# Reviewing a two-helix minibinder against a helix-hairpin-helix domain from Smithella

The target was a helix-hairpin-helix DNA-binding motif class 1 domain-containing protein from unclassified Smithella.

Target sequence: MGAVKRLALGMKFDLNKATKDDLLLVKGIGESTAGKILDLRGRLNRFRNIEQLMEIKGIKERRLAEIRKYLYVEKHSR

Starting binder, a 71-residue minibinder: PKLLNLDLNEEEKEVMLKILAPFRKGVADGLEEAAQKAEGAGDSPALRGVIDSAVSFSDIMNQMMEEVRDS

The predicted pose of the binder on its target:
Amino acid sequence: MGAVKRLALGMKFDLNKATKDDLLLVKGIGESTAGKILDLRGRLNRFRNIEQLMEIKGIKERRLAEIRKYLYVEKHSR
Amino acid sequence: PKLLNLDLNEEEKEVMLKILAPFRKGVADGLEEAAQKAEGAGDSPALRGVIDSAVSFSDIMNQMMEEVRDS
């Protein structure tokens, strides 16, 4: 299923599985920020919640709210 | 803020959701086709426009369907 169809159907991307191309779909995320997100994901081994994106300079509550339209973090049982 | 401001019984909710789902799928298919055409043509501004439209459409559809379920 193509990325645009997924977005139109409300099917967000799992931040821990998102490719660079998926991140670039997010309005306001360019190459530099996408790189920082992937680097942070690697340093954390995985995101445990989407709020961890705020460790990146320039990502605060308002910007995170926009990001939540595209991305989510899959919750685990533990 | 509400988009629809409806007061629906359970039968009306079911009918509305049965209409909205195939409508959403049809629009989503059309947006995907438009994105593929823009990408194949190398038309980056058109592709960005289609992506932004898909997200805006999804927001509106999510809000409408939630209001129907909660009405």

Every structure and every binding verdict below was computed; none was measured.

## The site

The binder laid two helices against the target. Its helix 1 ran along the target's N-terminal stretch, where Gly2, Ala3, Val4, Lys5, Leu7, Ala8, Leu9 and Gly10 formed a mostly greasy surface broken by one positive charge. Its helix 2 covered Leu24, Leu25, Val26 and Lys27, and reached Lys69 and Tyr70 near the target's C-terminus.

In the starting model, binder Arg24 hydrogen-bonded to the backbone of target Ala8 and Leu9, Asp29 formed a salt bridge with Lys5, and Glu32 hydrogen-bonded to the backbone of Val4 and Lys5. On helix 2, Arg48 held the backbone of Leu24 and Leu25, Ile51 and Val55 covered hydrophobic residues, Ser58 hydrogen-bonded to the backbone of Leu7, and Asp59 paired with Lys69.

Each variant below was built on the best design so far, called the template.

## E32A

The change replaced Glu32 of helix 1 with alanine. Glu32 had rested against target Gly2 and Lys5, and its side chain had hydrogen-bonded to the backbone of Val4 and Lys5.

E32A appeared detrimental to predicted binding, and the template stayed as it was. The modelled binder shifted, leaving Ala32 against Leu9. Arg24 lost its bond to the Ala8 backbone, and Asp29 lost its salt bridge with Lys5. Alanine has neither charge nor hydrogen-bonding groups, which probably cost the binder its hold here.

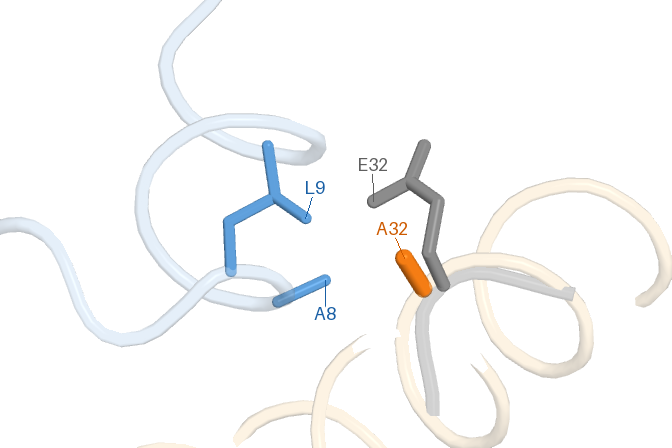
E32A with the old binder laid onto the new pose, near target Ala8 and Leu9; the old side chain is gray, the new one orange and the target's residues blue. The close-ups each come from a single predicted structure, whose polar contacts are dashed; the description keeps to bonds found in a majority of the models.

## E32P

The same glutamate, with the same contacts to Gly2, Val4 and Lys5, was next changed to proline.

Status of E32P: predicted affinity was greatly diminished versus the template, which was kept. The model gave no placement reliable enough to read new contacts from. Proline also lacks the charge and hydrogen-bonding side chain of glutamate, and it generally fits poorly inside a helix, so a disturbed helix 1 was a plausible cause.

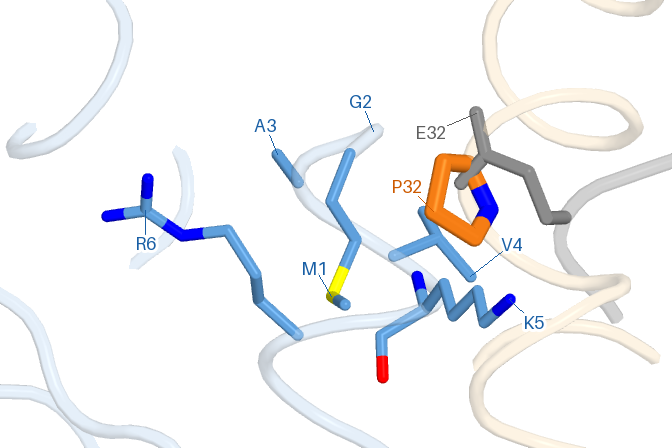
E32P laid onto the earlier design's pose, with target residues Met1 to Arg6 drawn.

## R24Q + S58G

This variant changed both helices. Arg24 had hydrogen-bonded to the backbone of target Ala8 and Leu9 while lying against Leu9. Ser58 had hydrogen-bonded to the backbone of Leu7 and touched Ala8.

The R24Q + S58G variant was scored, and the predicted verdict was beneficial; both changes were carried into the template. Gln24 kept all of arginine's listed contacts, while Gly58 sat only loosely near Leu7, Ala8 and Gly10. Elsewhere, Asn62 gained a hydrogen bond to the Gly10 backbone, and Asp59 lost its salt bridge with Lys69. One possible reason was that glutamine made the same contacts without adding positive charge beside a lysine-bearing surface, though the pair was not separated.

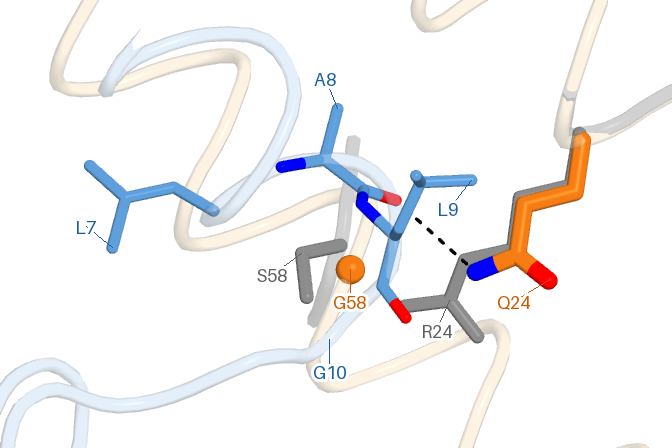
R24Q + S58G, with target residues Leu7, Ala8, Leu9 and Gly10 drawn.

## K25E + G58S

Here Lys25 became glutamate and Gly58 went back to serine. Lys25 had placed its positive charge near target Lys5, a like-charge pairing. Gly58 had made only loose contact with Leu7, Ala8 and Gly10.

K25E + G58S was scored, with a predicted verdict of neutral, so the template did not change. Glu25 formed a salt bridge with Lys5, and Ser58 recovered its hydrogen bond to the Leu7 backbone. In exchange, Gln24 lost its bond to the Leu9 backbone and Asn62 its bond to the Gly10 backbone. These losses may have offset the better charge match.

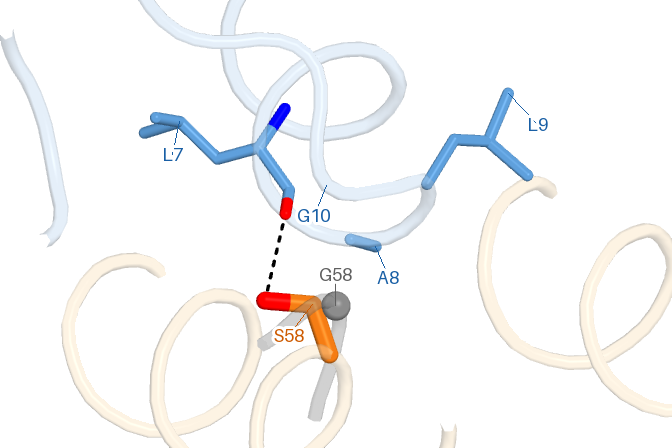
G58S from this variant, with target residues Leu7, Ala8, Leu9 and Gly10 drawn.

## N62L

Asn62, toward the end of helix 2, lay against target Gly10 and hydrogen-bonded to its backbone. The change put leucine there.

With N62L made, binding to the target was predicted to be much poorer, and the template was retained. No trustworthy placement came out of the model, so leucine's contacts could not be read. Leucine is close to asparagine in size but cannot hydrogen-bond through its side chain, so the lost polar contact with Gly10 was the likeliest explanation.

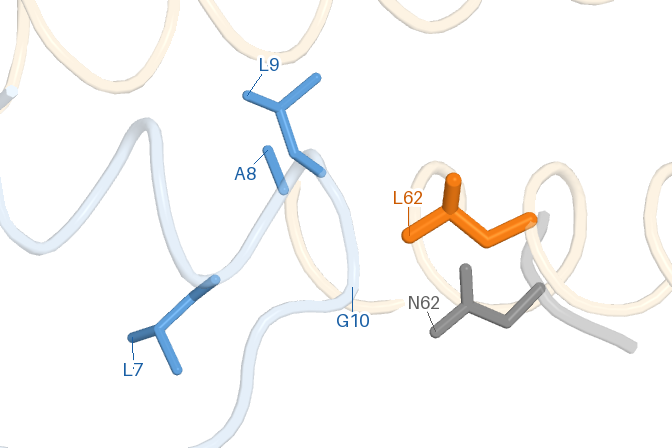
N62L laid onto the earlier design's pose, with target residues Leu7, Ala8, Leu9 and Gly10 drawn.

## E32D

This change returned to Glu32, still seated against Gly2 and Lys5 and bonded to the backbone of Val4 and Lys5. Aspartate kept the negative charge on a shorter side chain.

E32D appeared strongly detrimental to predicted binding, and the template was unchanged. The model could not position the binder with confidence. The shorter side chain may not have reached the same partners, which would mean charge alone was insufficient. The contacts did not explain why aspartate fared worse than alanine.

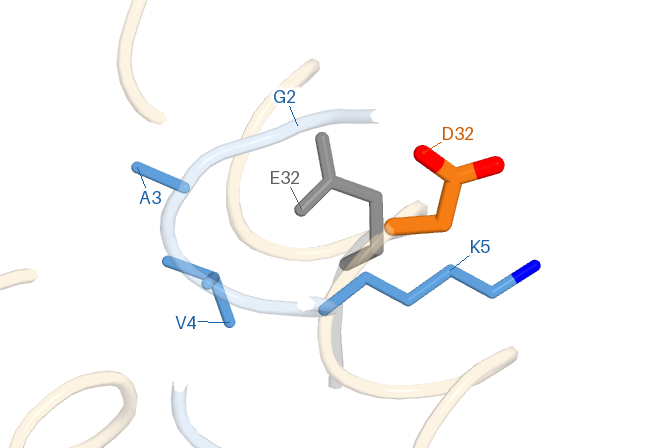
E32D laid onto the earlier design's pose, with target residues Gly2, Ala3, Val4 and Lys5 drawn.

## V55R

Val55, on helix 2, nestled against target Leu7, Lys69 and Tyr70. Arginine brought a longer side chain and a positive charge to that spot.

Status of V55R: predicted affinity was greatly diminished versus the template, which stayed in place. The modelled complex was too uncertain to show where Arg55 went. A positive charge beside Lys69, in place of a compact hydrophobic group, was the probable problem.

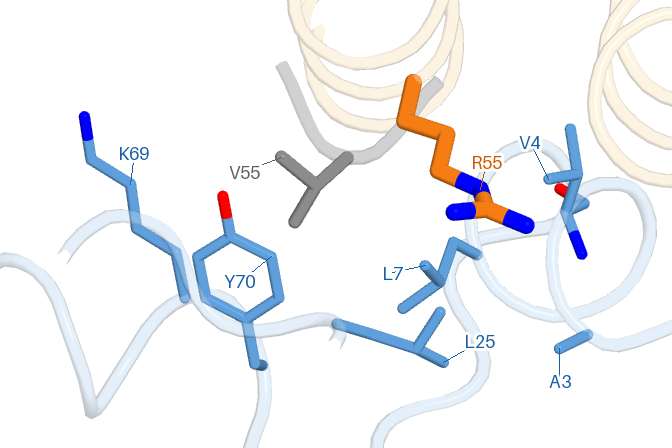
V55R laid onto the earlier design's pose, with target residues Ala3, Val4, Leu7, Leu25, Lys69 and Tyr70 drawn.

## D52S + F57W

Both changes fell on helix 2. Asp52 sat at the edge of contact with target Lys27 and Tyr70, while Phe57 lay against Ala8. Serine removed a negative charge, and tryptophan enlarged an aromatic side chain.

The D52S + F57W variant was scored, and the predicted verdict was strongly detrimental; neither change was kept. No dependable binding pose remained to supply new contacts. Tryptophan's extra bulk against Ala8 may have been hard to accommodate, but the loss of Asp52's charge could equally have contributed.

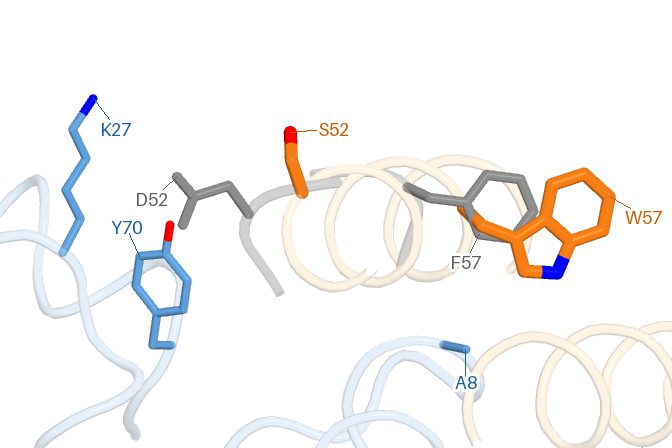
F57W + D52S, with target residues Ala8, Lys27 and Tyr70 drawn.

## A28S + R48Y

Ala28 of helix 1 rested on target Ala8 and Leu9. Arg48 of helix 2 hydrogen-bonded to the backbone of Leu24 and Leu25. The variant made the first residue serine and the second tyrosine.

A28S + R48Y was scored, with a predicted verdict of loss, and the template was left alone. Ser28 kept its neighbors and also touched Lys5. Tyr48 still bonded to the Leu24 backbone and lay against Leu25, but the bond to Leu25's backbone was gone. That lost bond may have mattered, although the variant did not separate the two changes.

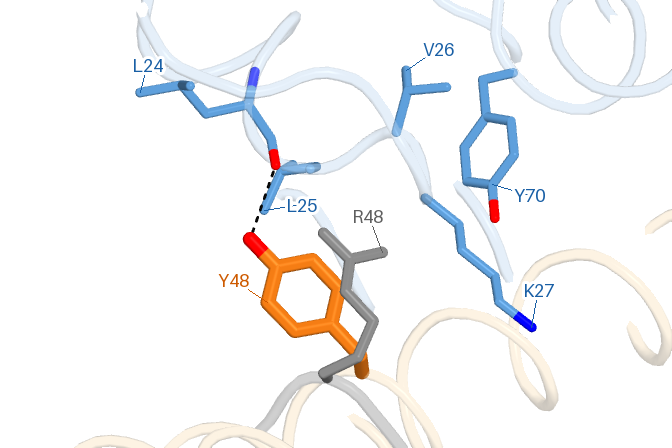
R48Y from this variant, with target residues Leu24, Leu25, Val26, Lys27 and Tyr70 drawn.

## I51Y

Ile51 sat on helix 2 with its side chain against target Leu25. The change substituted tyrosine, which is larger, aromatic and carries a polar hydroxyl.

With I51Y made, binding was predicted to be much poorer, so isoleucine remained in the template. The model offered no firm arrangement of the two proteins. The larger side chain probably did not fit the space that isoleucine had occupied.

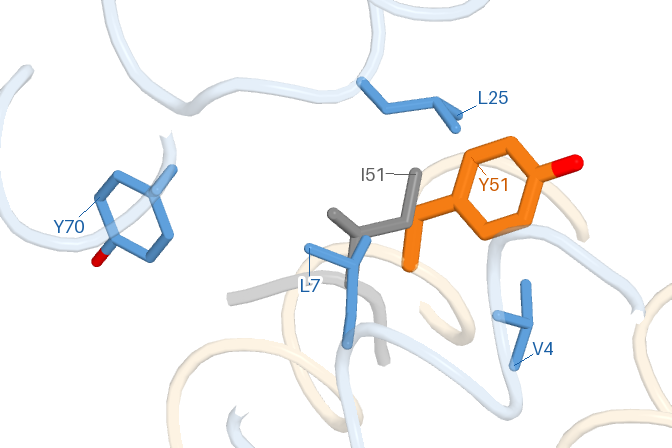
I51Y, with target residues Val4, Leu7, Leu25 and Tyr70 drawn.

## A28L + L31I

Two helix 1 positions changed together. Ala28 lay against target Ala8 and Leu9, and Leu31 skirted Val4 and Ala8. The first became the larger leucine; the second became isoleucine, which is the same size but branched differently.

A28L + L31I appeared strongly detrimental to predicted binding, and the template carried on unaltered. The binder's position could not be modelled reliably. Extra bulk at position 28 was a reasonable suspect, since alanine sat directly on the target there, but L31I was never tested apart from it.

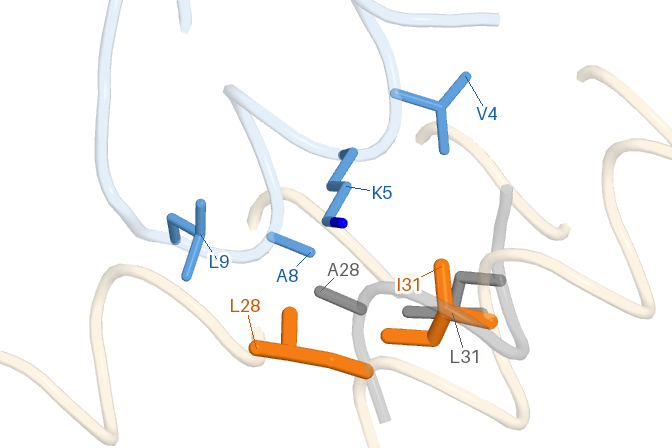
A28L + L31I, with target residues Val4, Lys5, Ala8 and Leu9 drawn.

## Q24R + G58A

This variant restored arginine at position 24 and placed alanine at 58. Gln24 had bonded to the backbone of target Ala8 and Leu9 and covered Leu9. Gly58 had stayed in loose contact with Leu7, Ala8 and Gly10.

Status of Q24R + G58A: predicted affinity was greatly diminished versus the template, which kept Gln24 and Gly58. The pose moved. Arg24 held only the Leu9 backbone, Ala58 pressed on Ala8, and Asn62 lost its bond to the Gly10 backbone. Even a small side chain at 58 may have crowded this surface, but the arginine could also have been responsible.

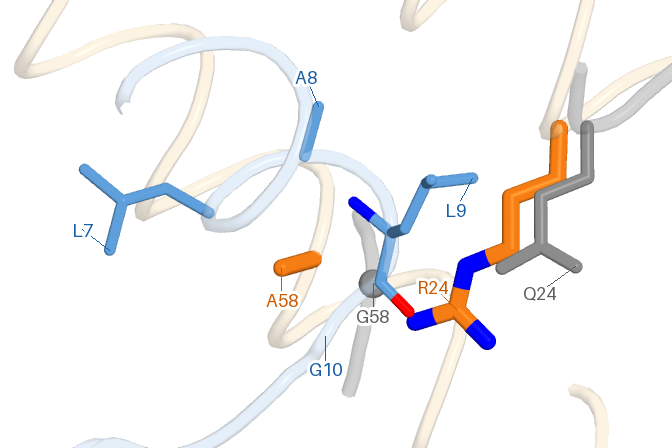
Q24R + G58A, with target residues Leu7, Ala8, Leu9 and Gly10 drawn.

## A35P + D52A

Ala35 of helix 1 packed against target Val4, and Asp52 of helix 2 lingered near Lys27 and Tyr70. They became proline and alanine.

The A35P + D52A variant was scored, and the predicted verdict was strongly detrimental; the template was retained. The resulting model was too unsure for its contacts to be interpreted. Proline within helix 1 probably disturbed the helix, while the contribution of losing Asp52's charge remained unresolved.

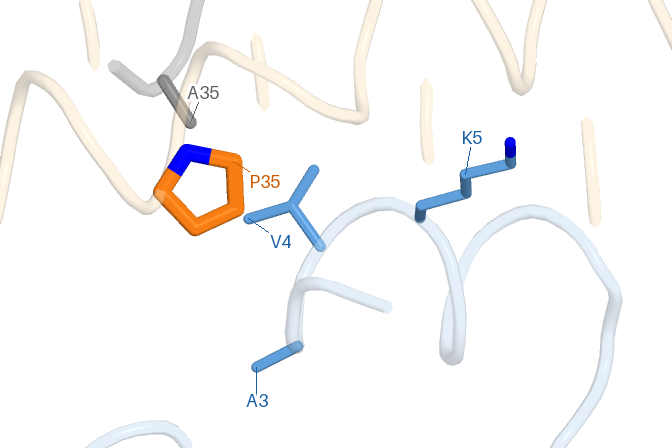
A35P laid onto the earlier design's pose, with target residues Ala3, Val4 and Lys5 drawn.

## I51R

Ile51, still against target Leu25, was this time changed to arginine, a long and positively charged residue.

I51R was scored, with a predicted verdict of a large loss, and isoleucine stayed. Arg51 did remain against Leu25, and Asp59 gained a hydrogen bond to Tyr70. However, Arg48 lost its bond to the Leu25 backbone, and Val55 lost contact with Lys69. A large, charged side chain was probably a poor match for a leucine surface.

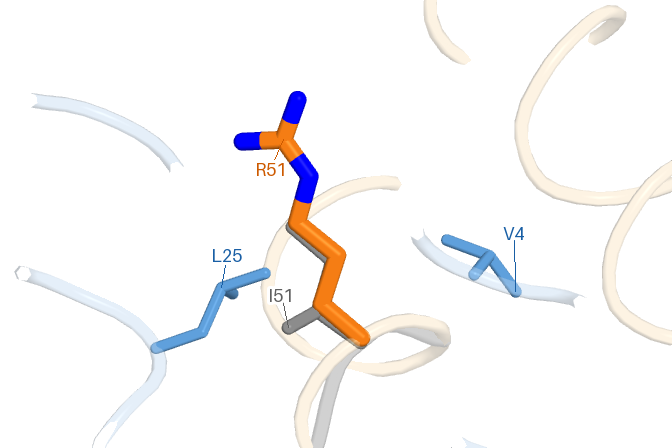
I51R with the old binder laid onto the new pose, with target residues Val4 and Leu25 drawn.

## P45K

Pro45 lay near the start of helix 2 and had no lasting contact with the target. The change replaced it with lysine.

With P45K made, binding was predicted to be better, and Lys45 joined the template. Lysine made no lasting contact either. Arg48 came to rest against target Lys27, while Ala54 lost its contact with Val4. The contacts did not explain the gain; an arginine beside a lysine is not an obvious improvement.

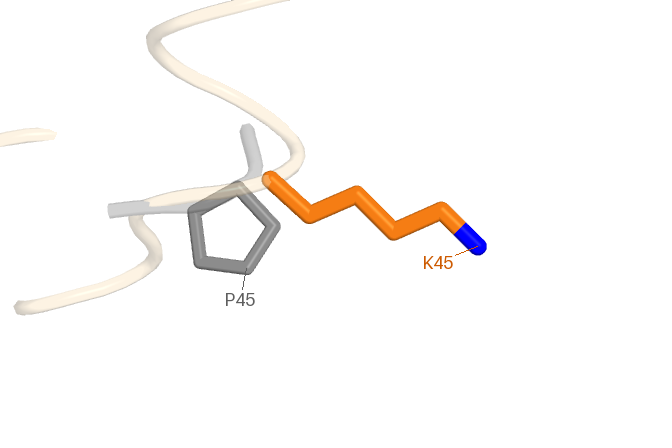
P45K, where no target residue is close enough to be drawn.

## G30K + D59A

Gly30 of helix 1 and Asp59 of helix 2 both lacked steady target contacts in the template. Asp59 had paired with Lys69 in the starting design, but no longer did. The variant introduced lysine and alanine.

G30K + D59A appeared inconsequential for predicted binding, so the template was not updated. Neither new residue gained a steady contact with the target, which was consistent with the flat result.

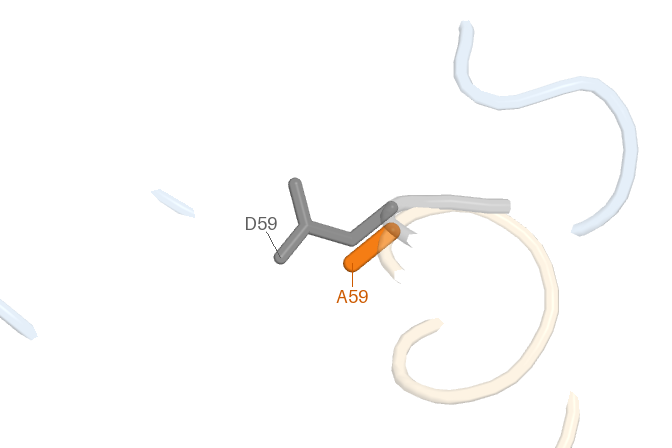
D59A from this variant, where no target residue is close enough to be drawn.

## L6V + L47H

Leu6, in a loop, and Leu47, on helix 2, made no steady contact with the target. They were changed to valine and histidine.

Status of L6V + L47H: predicted affinity was diminished versus the template, and neither change was kept. The new residues did not touch the target steadily, but the interface around them altered. Arg48 gained a bond to the Leu24 backbone and left Lys27, Ala28 lost contact with Lys5, and Asp52 lost its salt bridge with Lys27. That lost charge pairing may have contributed.

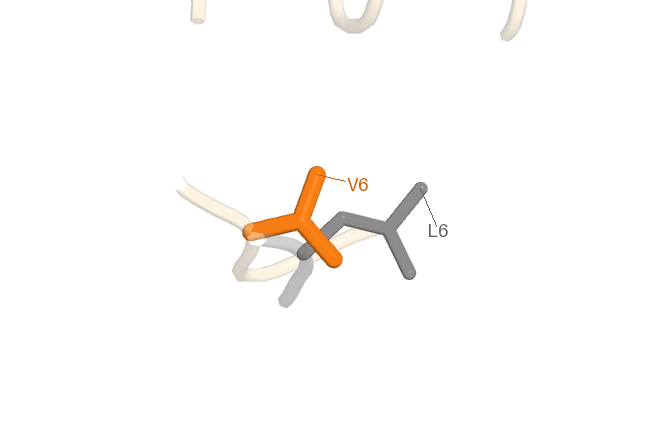
L6V from this variant, where no target residue is close enough to be drawn.

## The best design

The best design overall was the template carrying R24Q, S58G and P45K. It was predicted to bind far better than the starting design, with a confidently modelled interface.

Final sequence: PKLLNLDLNEEEKEVMLKILAPFQKGVADGLEEAAQKAEGAGDSKALRGVIDSAVSFGDIMNQMMEEVRDS

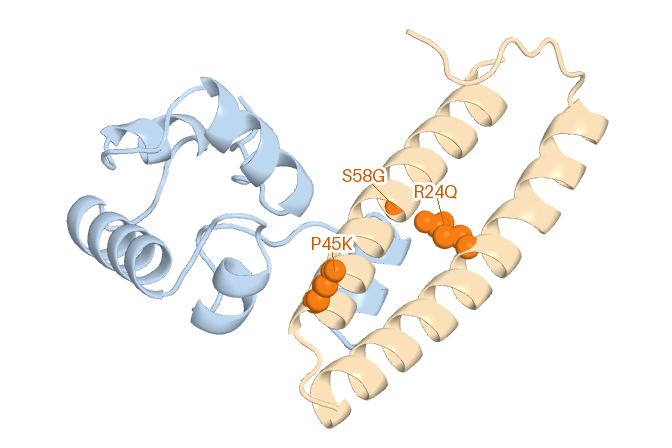
The whole final complex, with the target pale blue, the binder pale orange and the side chains that differ from the start shown as orange spheres.

## What this target wants from a binder

The predictions favor a helix 1 that combines small residues with well-placed polar ones. Glu32 is the clearest requirement: alanine, proline and aspartate all lost ground, so both its charge and its length seem worth keeping beside Lys5 and the Val4 backbone. At 24, glutamine looks preferable to arginine for holding the Ala8 and Leu9 backbone, though position 58 changed each time too. Alanine at 28 and 35 is the safer choice against Leu9 and Val4, with the caution that its replacements were tested only in pairs.

On helix 2, the predictions favor compact hydrophobic residues facing Leu7, Leu25 and Tyr70. Ile51 tolerated neither tyrosine nor arginine, and Val55 did not tolerate arginine. Asn62 should keep a side chain able to hydrogen-bond to the Gly10 backbone. Arg48 appears useful for the Leu24 and Leu25 backbone, and Asp52 for Lys27, but neither was tested alone. Gly58 belongs to the best design, yet serine there was neutral alongside K25E, so glycine is not proven essential.

Avoid added bulk or positive charge on the greasy patches, and proline within helix 1. Positions without target contact still deserve testing: P45K improved the prediction for reasons the contacts did not reveal, while L6V + L47H weakened it.